# Designing a nanobody against an archaeal C-glycoside deglycosidase protein

The target is an archaeal C-glycoside deglycosidase beta subunit domain-containing protein.

Target sequence: MVKVPSFLLKKLYVKGSLKNTEDGFSFQIKNVLADATINEPMKVFVDGKEIDPANITLTVDSETIAVADVSSAKPFPFKVKMQITISVKGEPLSPGPHKIKIITSTKEYGVVTFEVSDKI

Starting nanobody, numbered sequentially along its chain: EVQLVESGGGVVQPGGSLRLSCAASGFILSKYLSYWYRQAAGIERELIASILLAGNTDYVDSVKGRFTISRDNSENTMYLQMNSLRAEDTGLYYCAAGRLGRGGEQEIYWGQGTLVTVSS

Backbone model:
Amino acid sequence: MVKVPSFLLKKLYVKGSLKNTEDGFSFQIKNVLADATINEPMKVFVDGKEIDPANITLTVDSETIAVADVSSAKPFPFKVKMQITISVKGEPLSPGPHKIKIITSTKEYGVVTFEVSDKI
Amino acid sequence: EVQLVESGGGVVQPGGSLRLSCAASGFILSKYLSYWYRQAAGIERELIASILLAGNTDYVDSVKGRFTISRDNSENTMYLQMNSLRAEDTGLYYCAAGRLGRGGEQEIYWGQGTLVTVSS
């Protein structure tokens, strides 16, 4: 068994998509790897600090879902070519680089983790 | 039963071109992550090009713009087109196929390697 190279996992992140919003900040991910079924709330860390899932939403094609509502009973299908906006309610980010780490659980592949840097 | 066989390596001048082939048998190549790796003397094997399950391609910076990975599903064969070759590209080139598994792991099948020498 050999790990999938981390730079391939990082391609799930849409480079340059990090921006401040009216009530926090957002970024985008796009499935460029394989069809997956997300079956638990994703964890998002910014600069090492975990974001409360209650403050995270996913938006696809104008439909918004609370991250905390994702479960095995209400899974989120993440198909190849889908692009998701992840919105975080909280303080806006300072200008400059930030590290974003995402931990997500999938039915097909178990836990998938990747970390990227982007800037505001 | 499962086999990957590289061909097309050889000696070429700097600035020249070479096309490597990798024929797969015993499995359907398009259902796997497709890879080319290279290994220069005294260096660990390096992933240089990939085709993801969505069909999109990815490259390390050192070969981007010069190398092109492709796959012919009817021939169950992947290719690496190498242009503008440099002395630094000298090494043993391996194709590989990865069956994606859990936890960011994969089961990987390797070819035997084909030698590319770039010298005047």

All structures and outcomes here are predictions from a structural model, and none has been verified by measurement.

## 1. G104->N

Binder G104, in CDR3, forms a backbone-to-backbone hydrogen bond with target V4. G104->N is predicted to render the binder more potent at binding the target.

N104 keeps that bond, rests against target L9 and V112, and hydrogen-bonds to the backbone of target T113. It probably fills space that glycine leaves empty while supplying a polar partner. This variant becomes the parent sequence, the best design so far and the basis for further replacement.

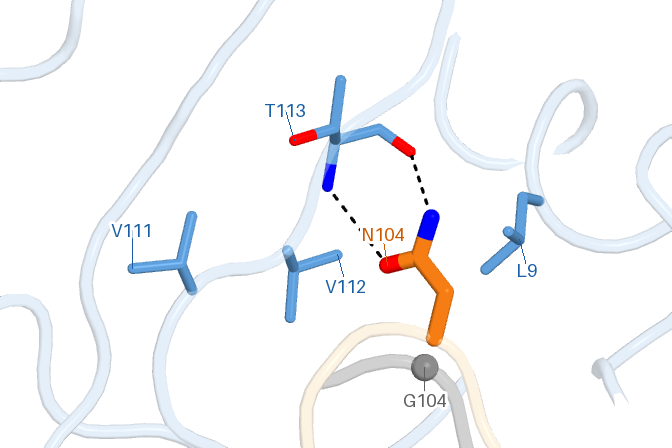
G104->N, with the old residue in gray, the new one in orange, and target L9, V111, V112 and T113 in blue. Here and below, any dashes link polar atoms that lie close in one sampled model; the text follows the consensus of the predictions, so the two can differ.

## 2. G101->L

Binder G101, in CDR3, only grazes target M1 and Y109. Predicted engagement of the target by the G101->L variant wanes, so the parent sequence stands.

L101 lies against target M1, which does not explain the loss. The loop may need the backbone freedom of glycine.

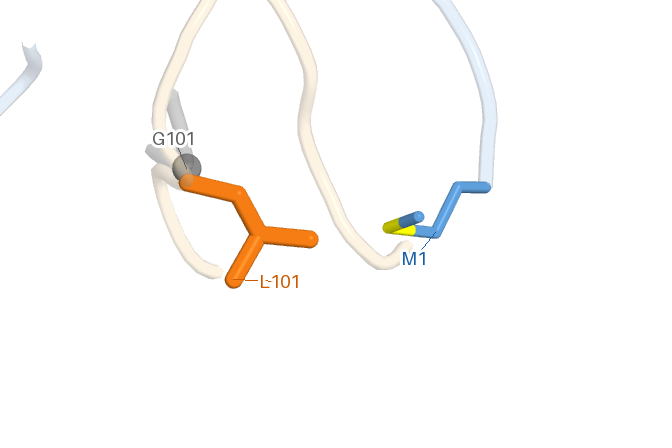
G101->L beside target M1.

## 3. E107->R

Binder E107, in CDR3, rests on target M1. With E107->R in place, the binder is expected to bind the target as before.

R107 makes only glancing contact with that methionine. Tolerance of a charge reversal suggests that this side chain contributes little. The parent sequence keeps E107.

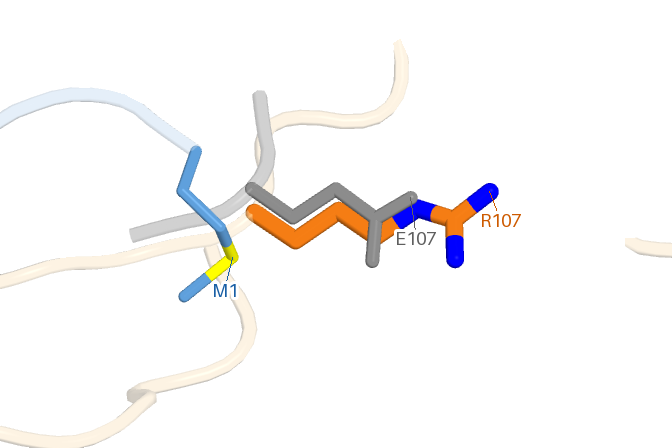
E107->R beside target M1.

## 4. S34->M and E105->S

Binder S34, in CDR1, has no lasting contact with the target, while E105, in CDR3, leans on target M1. It would seem that S34->M with E105->S leaves predicted affinity higher, and both enter the parent sequence.

M34 also lacks a stable contact, and S105 only brushes target M1 through V4. Elsewhere, binder L33 now meets target V4. The loops may settle more favorably, but neither replacement can be credited alone.

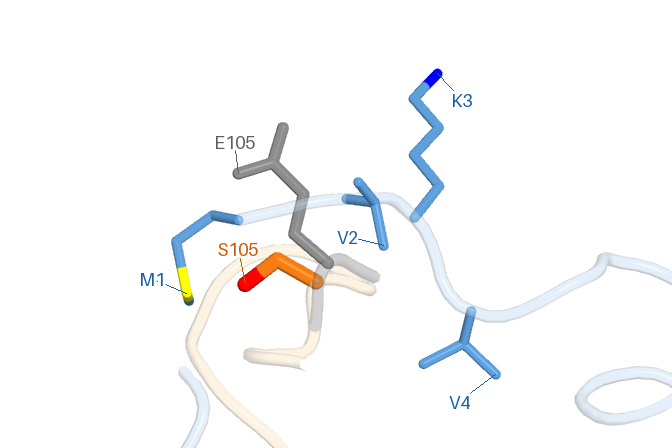
E105->S with target M1, V2, K3 and V4.

## 5. L33->M and L52->S

Binder L33, in CDR1, touches target V4, and binder L52, in CDR2, nestles among target L8, K11, V32 and L33. Together, L33->M and L52->S are predicted to render the binder far less potent, and both are dropped.

The variant cannot be placed reliably on the target. Removing a leucine from a largely hydrophobic patch is a plausible cause, although the methionine may share the blame.

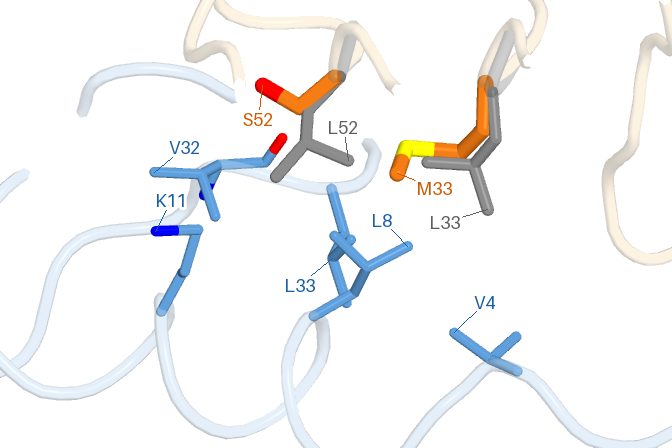
L52->S and L33->M laid onto the parent sequence's pose, with target V4, L8, K11, V32 and L33.

## 6. R102->Y

Binder R102, in CDR3, hydrogen-bonds to the backbone of target K107 and E108 and lies against target Y109. Modelled engagement by the R102->Y variant wanes, so arginine stays.

Y102 touches target E108, Y109 and G110 without those hydrogen bonds, and binder L33 loses target V4. Aromatic packing apparently cannot replace arginine's bonds to the backbone.

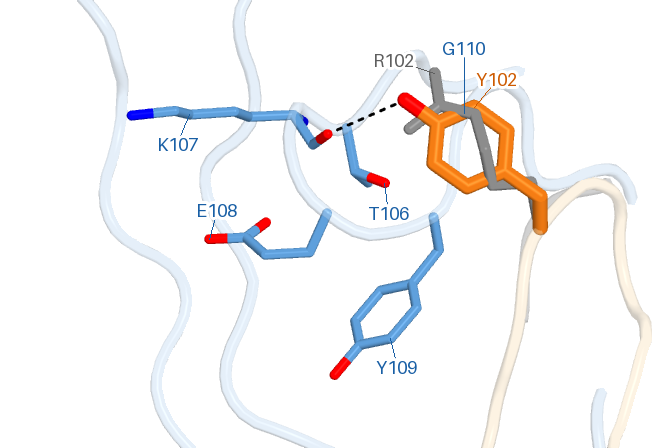
R102->Y with target T106 through G110.

## 7. G101->Y and Q106->M

In the binder's CDR3, G101 skims target M1 and Y109. Binder Q106 contacts target V2 and V4, pairs backbones with V2, and hydrogen-bonds to the backbone of target K3. With G101->Y and Q106->M, the binder is predicted to bind much more loosely, and neither is kept.

Y101 rests on target M1. M106 retains the backbone pairing and touches target V4, P5 and L8, but loses the bond to K3. Binder L53 and L100 gain contacts, while binder L33 and D58 lose some and binder A54 loses a backbone bond to target V32. Either replacement could be distorting the wider fit.

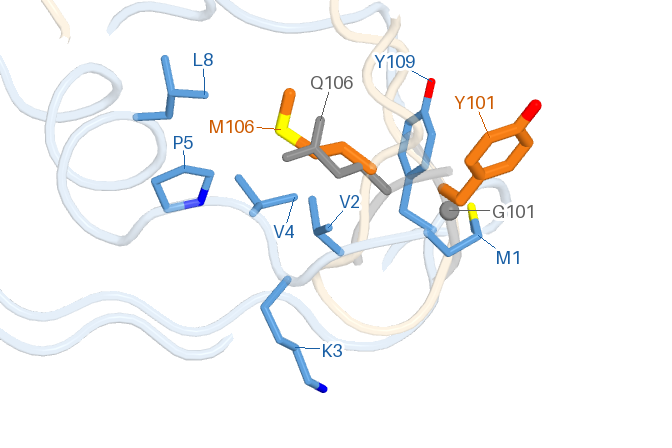
Q106->M and G101->Y with target M1 through P5 and Y109.

## 8. D58->S

Binder D58, in CDR2, contacts target F7 and K11, forming a salt bridge with the lysine. D58->S would seem to leave computed affinity about where it was.

S58 has only faint contact with target F7, L8 and K11. The salt bridge appears dispensable, perhaps because water competes for both charges. The parent sequence retains D58.

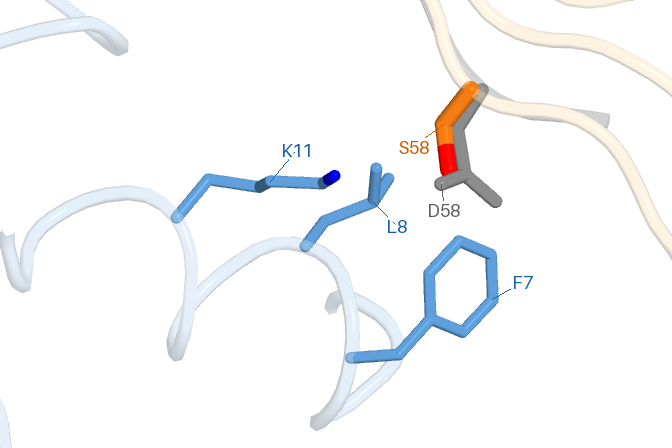
D58->S with target F7, L8 and K11.

## 9. L33->V

Binder L33 reaches from CDR1 to target V4. L33->V is predicted to render the binder less potent, so leucine remains.

V33 loses that contact and only grazes target L8 and L33. Valine is also hydrophobic, but probably too short to span the gap.

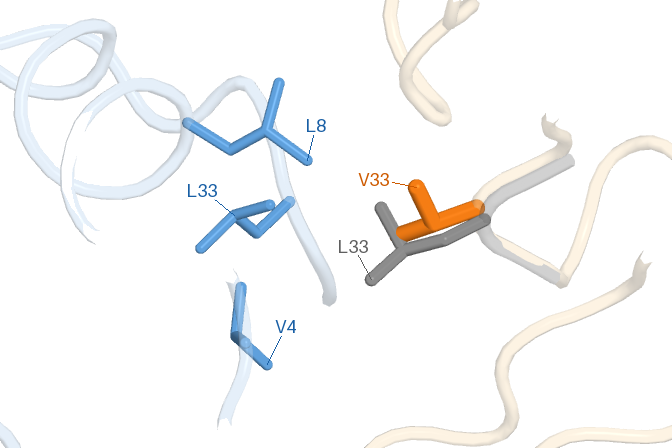
Binder L33->V with target V4, L8 and L33.

## 10. N104->G

Binder N104, in CDR3, touches target L9 and bonds to the backbone of target V4 and T113. Predicted engagement by the N104->G variant weakens, and asparagine is retained.

Glycine preserves only the bond to target V4. This reversal agrees with trial 1 and suggests that the asparagine side chain still matters in the newer sequence.

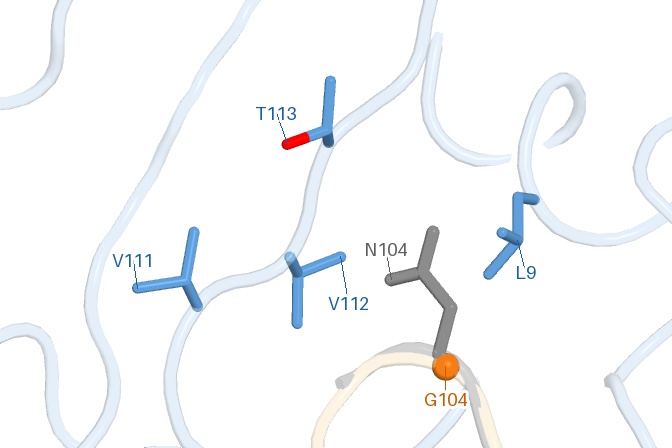
N104->G with target L9, V111, V112 and T113.

## 11. S105->K

Binder S105, in CDR3, lightly brushes target M1 through V4. Once S105->K is made, the binder is expected to bind far more loosely, so serine stays.

No dependable binding arrangement emerges. A long, positive side chain may crowd the target's N-terminus or repel target K3. Even a position with little contact can restrict what fits.

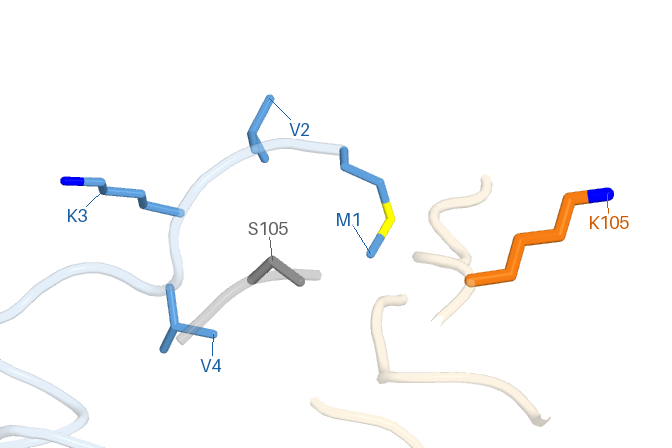
S105->K laid onto the parent sequence's pose, with target M1 through V4.

## 12. G103->L

Binder G103, in CDR3, shares a backbone-to-backbone hydrogen bond with target Y109. Computed engagement by the G103->L variant falls sharply, and the parent sequence is unchanged.

The modelled complex is too uncertain to show new contacts. Glycine probably permits a close approach or a backbone turn that leucine obstructs.

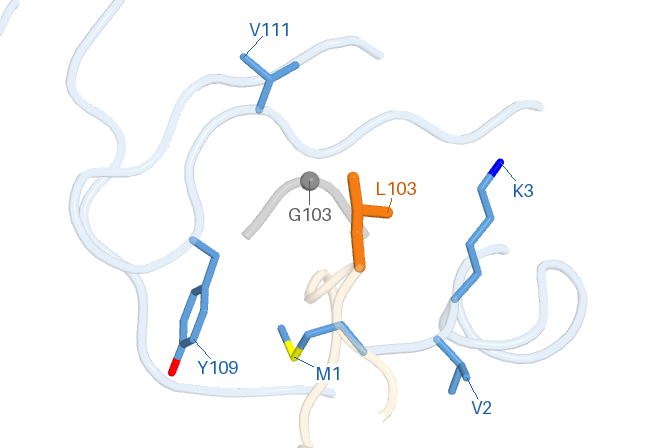
G103->L laid onto the parent sequence's pose, with target M1, V2, K3, Y109 and V111.

## 13. L33->N and D58->Y

Binder L33, in CDR1, meets target V4, while binder D58, in CDR2, touches target F7 and pairs its charge with target K11. With L33->N and D58->Y, the binder is predicted to bind more loosely, and both are set aside.

The binder now sits differently: N33 just reaches target P92, and Y58 holds no consistent contact. Lost hydrophobic packing at position 33 would agree with trial 9, but the bulky tyrosine may also contribute.

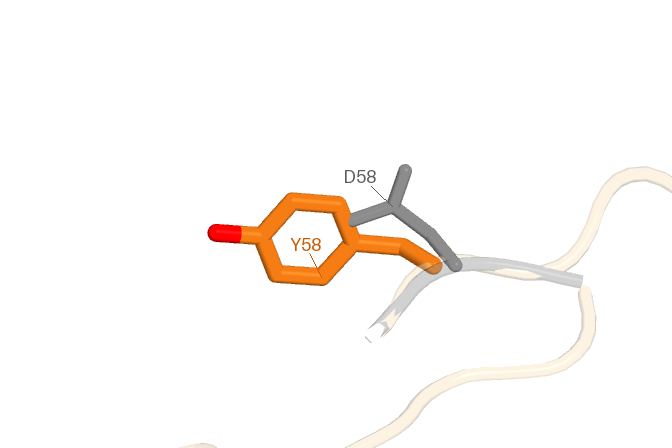
D58->Y with the earlier binder laid onto the new pose, and no target residue near enough to draw.

## 14. L53->P

Binder L53, in CDR2, lies against target L33 and A34. It would seem that L53->P leaves predicted affinity much higher, and proline joins the parent sequence.

P53 keeps contact with target L33 but gives up A34, while binder L33 now also reaches target L33. These modest shifts hardly explain so large a gain. Proline restricts the backbone and may hold CDR2 in a shape suited to the target.

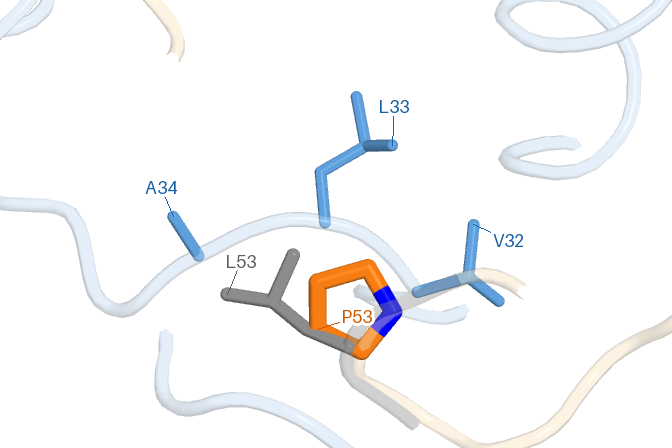
L53->P with target V32, L33 and A34.

## 15. N104->I

In CDR3, binder N104 still rests on target L9 and bonds to the backbone of target V4 and T113. N104->I is predicted to render the binder far less potent, and it is discarded.

The variant has no convincing placement. Isoleucine cannot form a side-chain hydrogen bond, and its branching near the backbone may add crowding. That could explain why the loss exceeds the one seen with glycine.

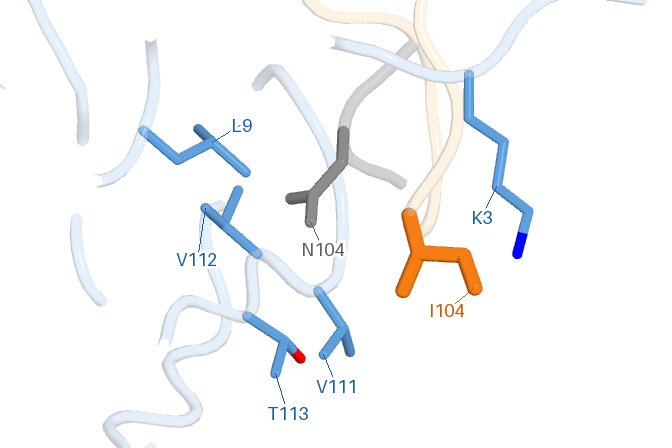
N104->I with target K3, L9, V111, V112 and T113.

## 16. R102->Y and I108->Y

In CDR3, binder R102 bonds to the backbone of target K107 and contacts target Y109, while binder I108 sits against target V2. Modelled engagement by the variant with R102->Y and I108->Y drops steeply, so neither is carried forward.

Its position on the target is uncertain. R102->Y is already unfavorable alone in trial 6. A larger residue at 108 may add strain, but that effect is not isolated.

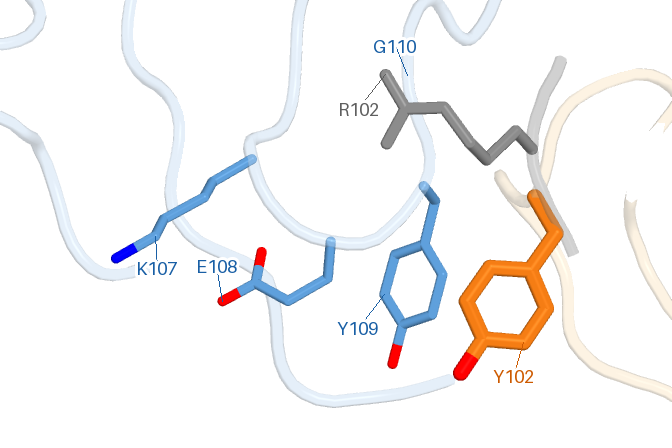
R102->Y with target K107 through G110.

## 17. L33->Y and R102->K

Binder L33, in CDR1, contacts target V4 and L33. Binder R102, in CDR3, meets target Y109 and the backbone of K107. With L33->Y and R102->K, the binder is expected to bind far more loosely, and the parent sequence stands.

No trustworthy complex is predicted. Tyrosine may be too large for its site, and lysine keeps arginine's charge without its hydrogen-bonding geometry. Either or both could be responsible.

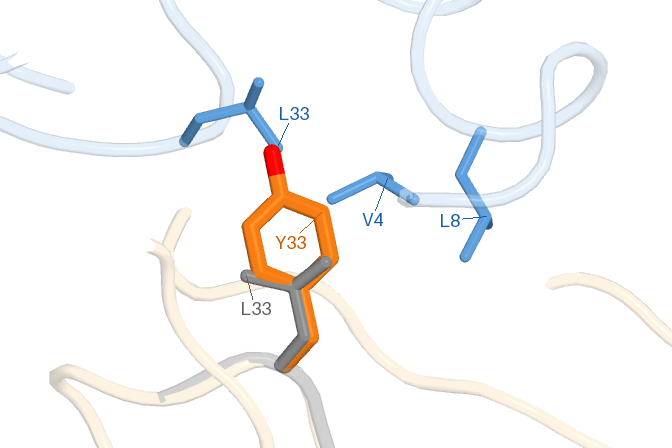
Binder L33->Y laid onto the parent sequence's pose, with target V4, L8 and L33.

## What the predictions favor

The best design carries S34->M, L53->P, G104->N and E105->S. It is predicted to bind far better than the starting nanobody, and its interface is modelled with confidence.

Best sequence: EVQLVESGGGVVQPGGSLRLSCAASGFILSKYLMYWYRQAAGIERELIASILPAGNTDYVDSVKGRFTISRDNSENTMYLQMNSLRAEDTGLYYCAAGRLGRGNSQEIYWGQGTLVTVSS

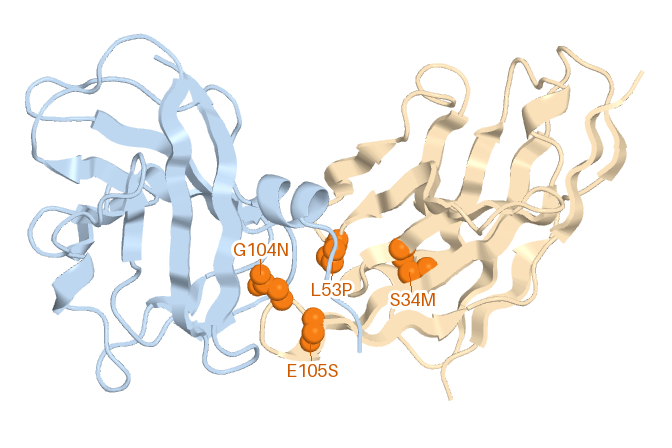
The whole final complex, with the target in pale blue, the binder in pale orange, and side chains that differ from the start as orange spheres.

The predictions favor a CDR3 that hydrogen-bonds to the target's backbone, both at V2 through V4 and at K107, Y109 and T113. Binder R102, G103, N104 and Q106 supply these bonds. Single replacements support arginine at 102, asparagine at 104 and glycine at 101 and 103, whereas the case for glutamine at 106 rests on a paired change.

They also favor hydrophobic cover for target V4, F7, L8, V32 and L33, provided largely by binder L33, Y35, L47, L52, P53, A54 and L100. In the binder, leucine suits position 33 better than valine, and proline suits 53 far better than leucine. The others in this group are not tested individually.

Charge appears to matter little at binder positions 58 and 107. The changes to avoid are bulk at 101 or 103, tyrosine at 102, glycine or isoleucine at 104, lysine in place of the small serine at 105, and probably a small polar residue at 52.